# Fitting a minibinder to a MarR-family regulator

A protein surface that mixes oily side chains with charges and exposed backbone poses a chemical problem: a binder must cover the nonpolar parts without stranding polar groups away from water. Here that surface belongs to a MarR-family DNA-binding transcriptional regulator from Amycolatopsis, and the binder is a helical protein of 63 residues.

Target sequence: MSSERTELVEEVLLRSRELSTETVMFHTAISETRGLSAVESKVLDYLARFGAQTPKDLARLSGLAPASVTAMIDRLERKGIVNREPHPDDRRKILIALDLQSIASAVHLWDHLVKGMYELCDRYTDDELRTVIGFVRAATALTHESTVKLTGPTNE

Starting binder: SRPITAEEFFDIAKNMTREEVREFLREDPSAGRIFAKLIPFFGSAEAVQRFIESLGYIKQLRQ

Here is the predicted structure of the unmutated complex.
Amino acid sequence: MSSERTELVEEVLLRSRELSTETVMFHTAISETRGLSAVESKVLDYLARFGAQTPKDLARLSGLAPASVTAMIDRLERKGIVNREPHPDDRRKILIALDLQSIASAVHLWDHLVKGMYELCDRYTDDELRTVIGFVRAATALTHESTVKLTGPTNE
Amino acid sequence: SRPITAEEFFDIAKNMTREEVREFLREDPSAGRIFAKLIPFFGSAEAVQRFIESLGYIKQLRQ
């Protein structure tokens, strides 16, 4: 690998880390504006990605004791951010789901970033955007695999 | 023209099929921008569509 190519790869690593930091900071700012703790924000992201979940699933995700999960769900429900719904298969169970009105009211917090992203992408050709998409998808998969290697059971 | 709100978007889209939503996004830039803002909340366009569809199912149950 040439010295110039090595420098380019190192710059990709540096800029990728910088972007990751800013993404985290922006999501933290969104959560603070909504009055949410880090744990609450993680739970809400999980509900958005995977749909309604039982309190047991949320306890497993959060690592919180059952009483702490119940208290968190109570707070989120009082804020209008989640709803308790009956479980379709077992009336003794409930599902925790995102509230539509809360999402609709919060979406404007993304206005500047999304508008800016559209304007930013206008500076690139379709082929250049395809290259960026390809890299971002591959880097995402690599990062996930690396996370699993660190946190999953290791055989060696 | 005046951009629609996220609440207006959901009120319109919950009564649409997936194909109709795609056409709505193509024809109304305001709808397209709302949908793009929903993606970070739901993690994918598919997740946003599933949420929209759940709203229509709930509406039918209330009848």

Every structure and binding outcome below comes from computation, not measurement. Each variant carries substitutions in the binder and is compared with its parent, the best design up to that point.

## 1. What does glutamine in place of Phe42 do?

The variant ranks worse, so the start remains the parent. An aromatic ring on binder helix 3 becomes a polar amide, but neither design can be placed reliably on the target, so contacts cannot explain the loss.

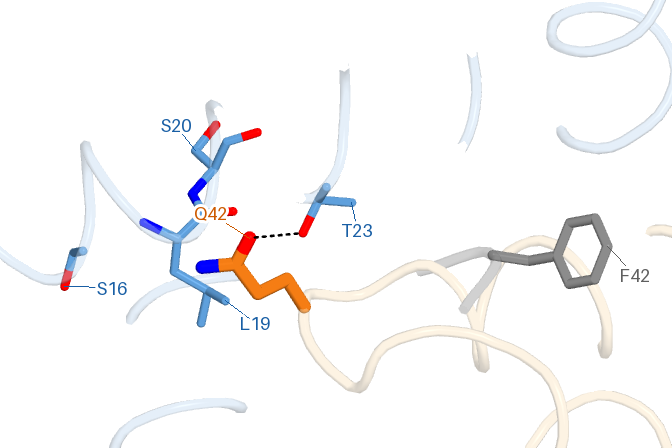
Glutamine (orange) in place of Phe42 (gray), with the old binder laid onto the new pose and target Ser16, Leu19, Ser20 and Thr23 in blue. Each close-up shows one of several predicted models, with close polar atoms joined by dashes; only those that persist from model to model count as bonds in the text.

## 2. What about valine in place of Ile34, leucine in place of Phe42 and serine in place of Ala47?

Predicted binding is weaker, and the set is dropped. Two nonpolar side chains on helix 3 shrink, while helix 4 gains a hydroxyl. The binding geometry remains uncertain, and no single substitution can be blamed.

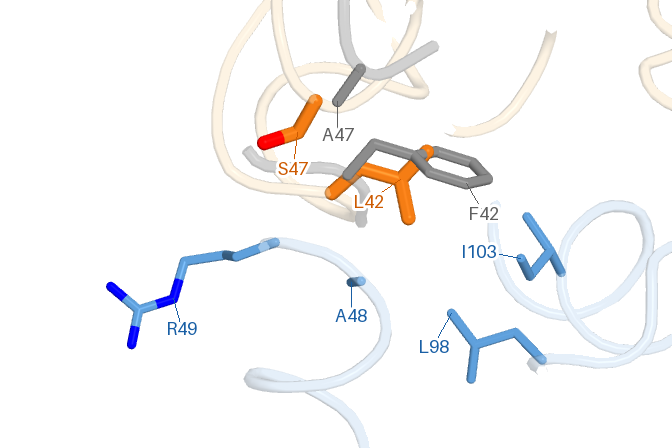
Leucine in place of Phe42 and serine in place of Ala47, with target Ala48, Arg49, Leu98 and Ile103.

## 3. Does serine in place of Glu7 matter?

The ranking hardly moves, and Glu7 stays. With or without this negative charge on helix 1, the binder has no dependable placement.

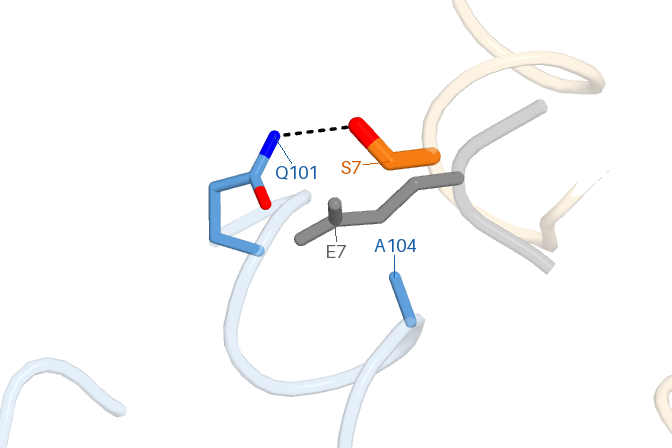
Serine in place of Glu7, with target Gln101 and Ala104.

## 4. How does methionine in place of Pro40 fare?

It brings a large predicted gain, and this variant becomes the parent. The binder now settles into a defined position, with Met40 on helix 3 against target Trp110. Methionine's flexible, sulfur-bearing chain suits a broad aromatic ring. Proline also lacks the backbone NH used in helical hydrogen bonds, so the gain may reflect both better packing and a more regular helix.

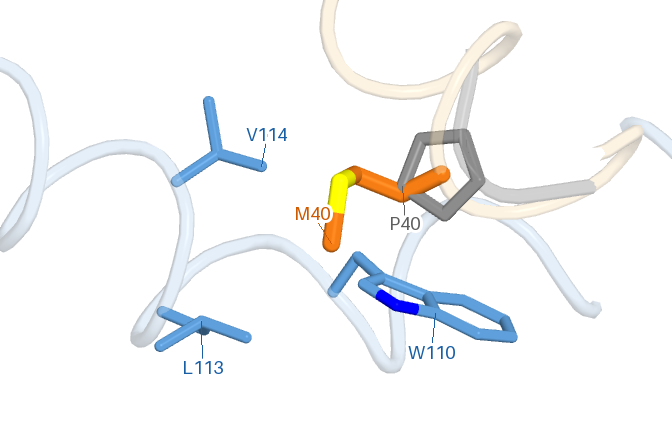
Methionine in place of Pro40, with target Trp110, Leu113 and Val114.

## 5. What follows from asparagine in place of Asp11?

Predicted binding is essentially unchanged, and the parent stands. Neither side chain on helix 1 keeps in contact with the target, which probably explains why the charge matters little.

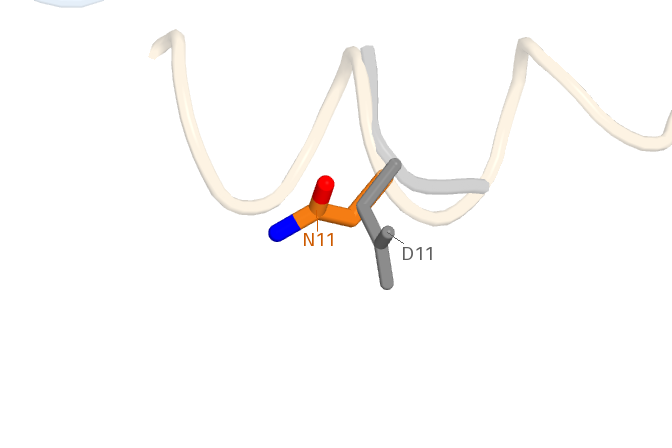
Asparagine in place of Asp11, with no target residue near enough to draw.

## 6. What happens with phenylalanine in place of each of Lys37, Met40 and Tyr57?

This variant ranks far worse and is discarded. On helix 3, Phe37 touches target Val107 and Val114 but cannot reproduce the lysine's salt bridge to target Asp111. Phe40 still meets target Trp110 and adds Val114, while Phe57 on helix 4 newly reaches target Pro88. The extra nonpolar contact may fail to repay the lost charge pair, or a rigid ring may fit position 40 less well.

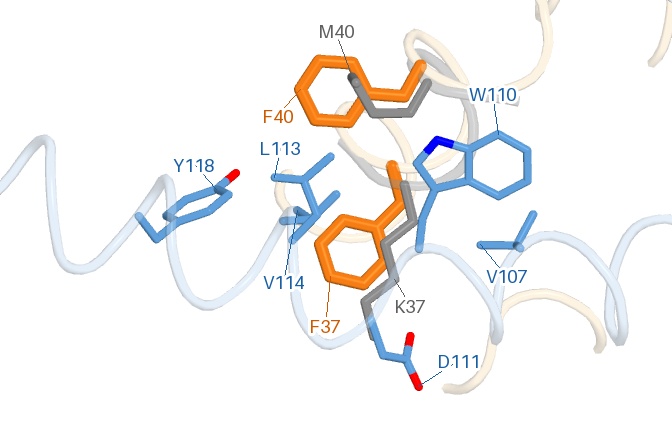
Phenylalanine in place of Lys37 and Met40, with target Val107, Trp110, Asp111 and Val114.

## 7. How do glutamate in place of Ala36, arginine in place of Lys37 and histidine in place of Tyr57 compare?

Together they are expected to hurt, so none is kept. Glu36 on helix 3 adds a hydrogen bond to target Tyr118, Arg37 preserves the salt bridge to target Asp111, and His57 grazes target Pro88. Binder Arg33 loses its packing against target Tyr118, but these mixed changes offer no clear cause.

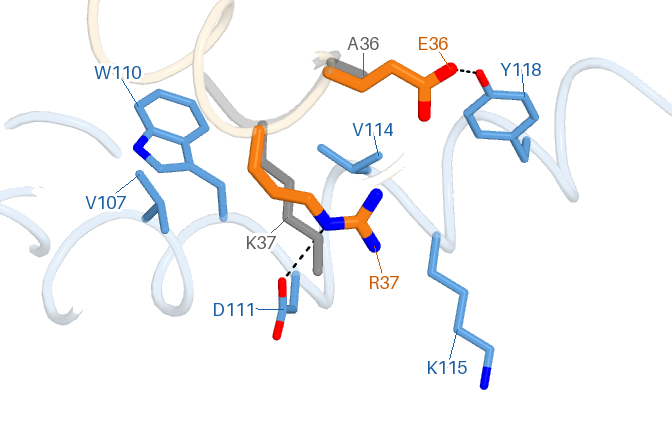
Arginine in place of Lys37 and glutamate in place of Ala36, with target Val107, Asp111, Val114 and Tyr118.

## 8. What does glutamate in place of Ser54 change?

The variant ranks about level with the parent and is not adopted. Serine on helix 4 has no lasting target contact, whereas the longer glutamate hydrogen-bonds to the backbone of target Ala52. Losses elsewhere may offset this: binder Glu7 and Leu55 leave target Leu100, and binder Arg33 leaves target Tyr118.

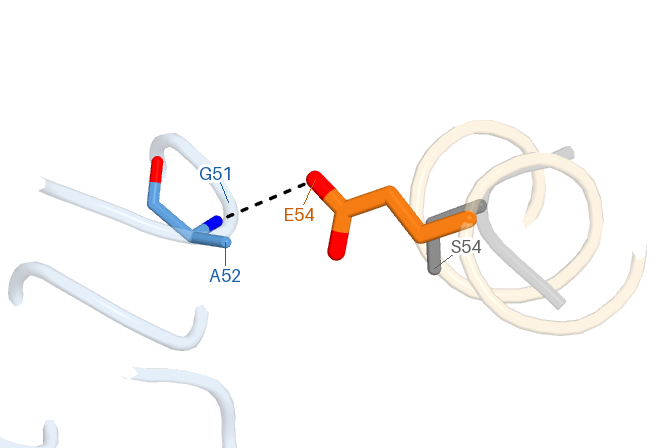
Glutamate in place of Ser54, with target Gly51 and Ala52.

## 9. Does isoleucine in place of Arg33 make a difference?

There is no clear predicted gain or loss, and Arg33 stays. The arginine on helix 3 lies against target Tyr118, which the shorter isoleucine only brushes. That contact therefore seems to contribute little.

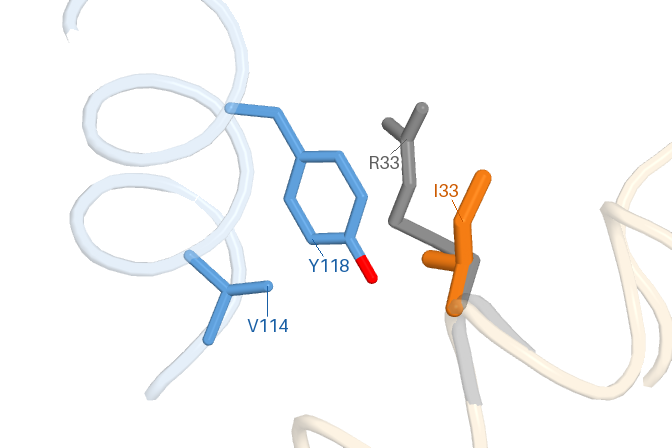
Isoleucine in place of Arg33, with target Val114 and Tyr118.

## 10. What comes of glutamine in place of Phe41, leucine in place of Phe42 and serine in place of Ala47?

Predicted binding stays about the same, leaving the parent in place. Phe41 on helix 3 covers target Leu98, Ile103 and Ala106; glutamine instead meets target Ile103 and Trp110 and hydrogen-bonds to the Ile103 backbone. Leu42 keeps target Ala48 but loses Ile103. Ser47 trades packing against target Arg49 for a hydrogen bond to the Ala48 backbone.

On helix 1, binder Ala6 and Phe10 gain contacts while Glu7 leaves target Leu100. The new interactions may balance the lost aromatic packing.

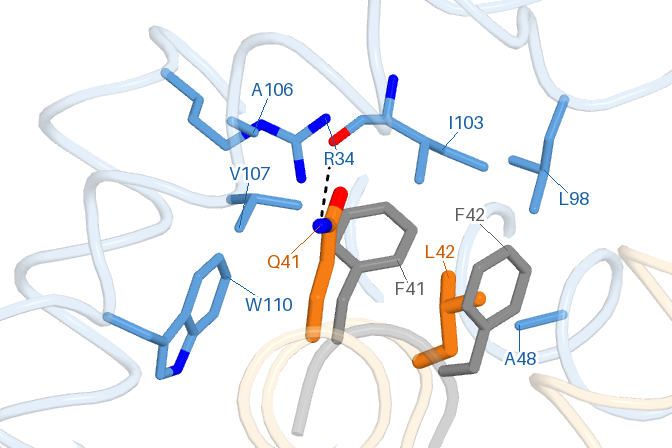
Glutamine in place of Phe41 and leucine in place of Phe42, with target Ala48, Leu98, Ile103, Ala106 and Trp110.

## 11. What about histidine in place of both Phe41 and Arg50, with aspartate in place of Tyr57?

The ranking is much the same, and the set is not kept. His41 exchanges the phenylalanine's contacts for packing and a hydrogen bond with target Trp110. On helix 4, His50 only skims target Gly51, giving up the arginine's hydrogen bond to the target Arg49 backbone and its contact with Phe50. Position 57 remains disengaged. Added packing by binder Phe10, Lys37 and Phe42 may compensate.

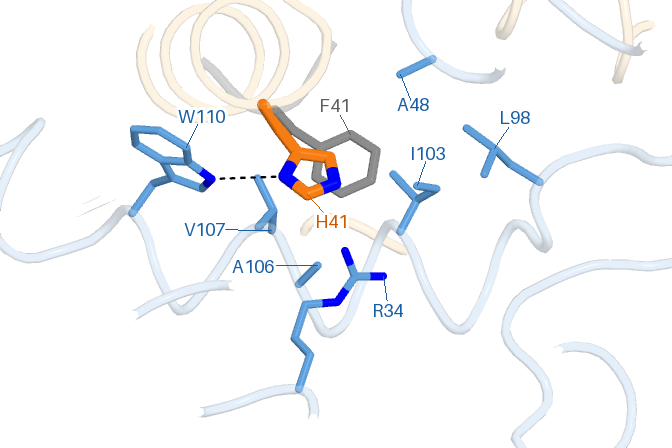
Histidine in place of Phe41, with target Leu98, Ile103, Ala106 and Trp110.

## 12. How do alanine in place of Arg33, leucine in place of Lys37 and proline in place of Phe41 fare?

The predicted loss is large, and the parent is retained. The variant can no longer be positioned with confidence. Alanine shortens the side chain that reached target Tyr118, leucine cannot pair with target Asp111, and proline removes an interface ring and may distort helix 3. The last two seem the likelier causes, though neither is isolated.

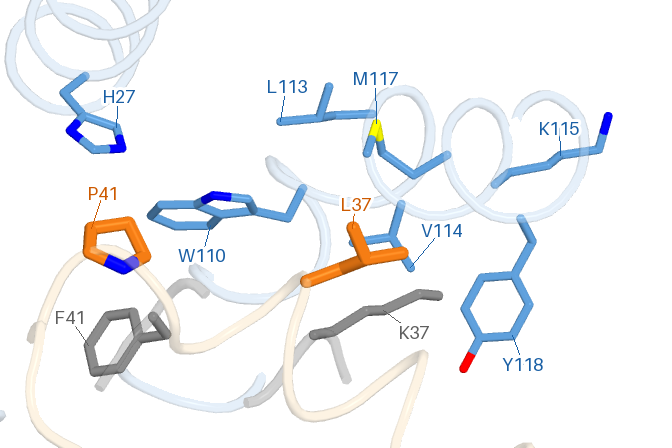
Proline in place of Phe41 and leucine in place of Lys37, laid onto the parent's pose, with target Trp110, Val114 and Tyr118.

## 13. What happens with leucine in place of Phe10, methionine in place of Lys14 and glutamate in place of Ser54?

This variant is predicted to bind more tightly and becomes the parent. On helix 1, Leu10 maintains contact with target Leu100, and Met14 joins it where lysine had no stable partner. Glu54 rests against target loop residues Gly51 and Ala52, hydrogen-bonding to the latter's backbone. Binder Phe41 and Phe42 gain packing, while Glu7, Ala47 and Phe51 lose some.

Glu54 alone makes little difference in variant 8, so better nonpolar cover for target Leu100 is a plausible explanation, but the credit belongs to the combination.

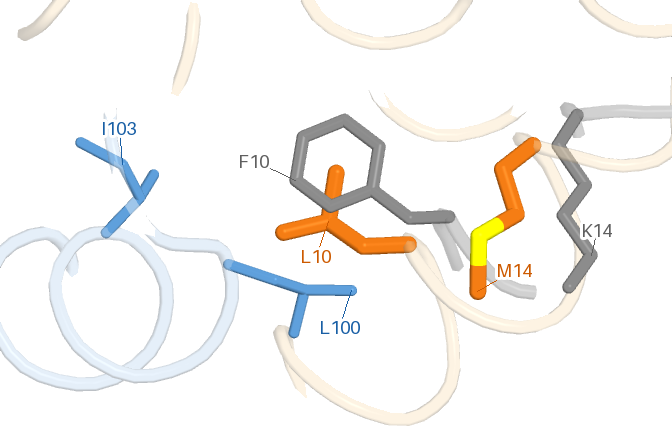
Leucine in place of Phe10 and methionine in place of Lys14, with target Leu100 and Ile103.

## 14. What do glutamine in place of Met14, tryptophan in place of Arg33 and proline in place of Phe42 do?

Predicted binding is far weaker, so all three are dropped. No reliable arrangement remains to inspect. In the parent, Met14 meets target Leu100, Arg33 meets target Tyr118, and Phe42 spans target Ala48, Leu98 and Ile103. Proline may upset both that packing and helix 3, although the polar glutamine and bulky tryptophan could contribute.

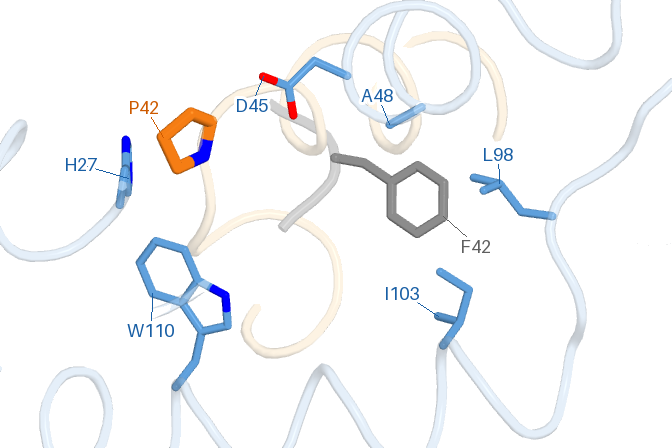
Proline in place of Phe42, laid onto the parent's pose, with target Ala48, Leu98 and Ile103.

## 15. Does tyrosine in place of Ala47 shift the ranking?

It ranks about the same, and Ala47 stays. Alanine only grazes target Ala48 and Arg49, whereas tyrosine lies against Arg49 and hydrogen-bonds to it. That bond may simply replace ones both groups would make with water.

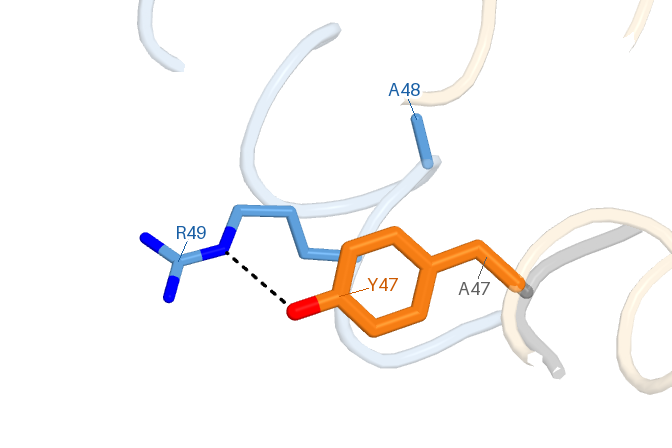
Tyrosine in place of Ala47, with target Ala48 and Arg49.

## 16. What comes of leucine in place of Phe42, histidine in place of Glu54 and arginine in place of Tyr57?

The variant is predicted to bind more weakly and is set aside. Leu42 retains target Ala48 but loses Leu98 and Ile103. His54 leaves target Gly51 and Ala52 for the strand residues Glu85 and Ala97, hydrogen-bonding to Glu85. Arg57 gives up the tyrosine's contact with target Pro88. Thinner nonpolar packing may be responsible, though the effects cannot be separated.

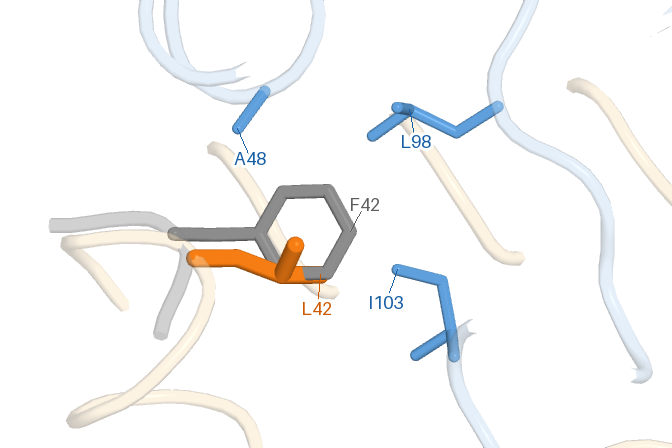
Leucine in place of Phe42, with target Ala48, Leu98 and Ile103.

## What this target wants from a binder

Variant 13 is the best overall and ranks far better than the start, with a confidently predicted interface. It carries leucine in place of Phe10, methionine in place of both Lys14 and Pro40, and glutamate in place of Ser54.

Final binder: SRPITAEEFLDIAMNMTREEVREFLREDPSAGRIFAKLIMFFGSAEAVQRFIEELGYIKQLRQ

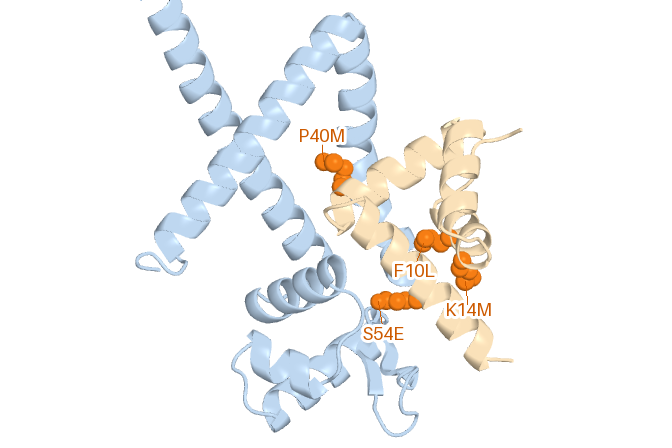
The whole final complex, with the target pale blue, the binder pale orange and side chains that differ from the start as orange spheres.

The predictions favor a largely nonpolar face on binder helix 3. The clearest evidence is for flexible Met40 against target Trp110. Beside it, binder Phe41 and Phe42 cover the patch around target Ile103. Position 41 accepts hydrogen-bonding glutamine or histidine in combinations, while phenylalanine is the safer choice at 42. Binder Lys37 pairs with target Asp111, and every variant replacing it ranks worse, although none changes it alone.

On the other helices, the predictions favor nonpolar Leu10 and Met14 around target Leu100, together with Glu54 accepting a hydrogen bond from the backbone of target Ala52. Binder positions 11, 33 and 47 tolerate the single substitutions tried. The predictions argue against proline at binder positions 40 to 42, against trading the salt bridge for nonpolar bulk, and against assuming that an extra hydrogen bond will improve a design.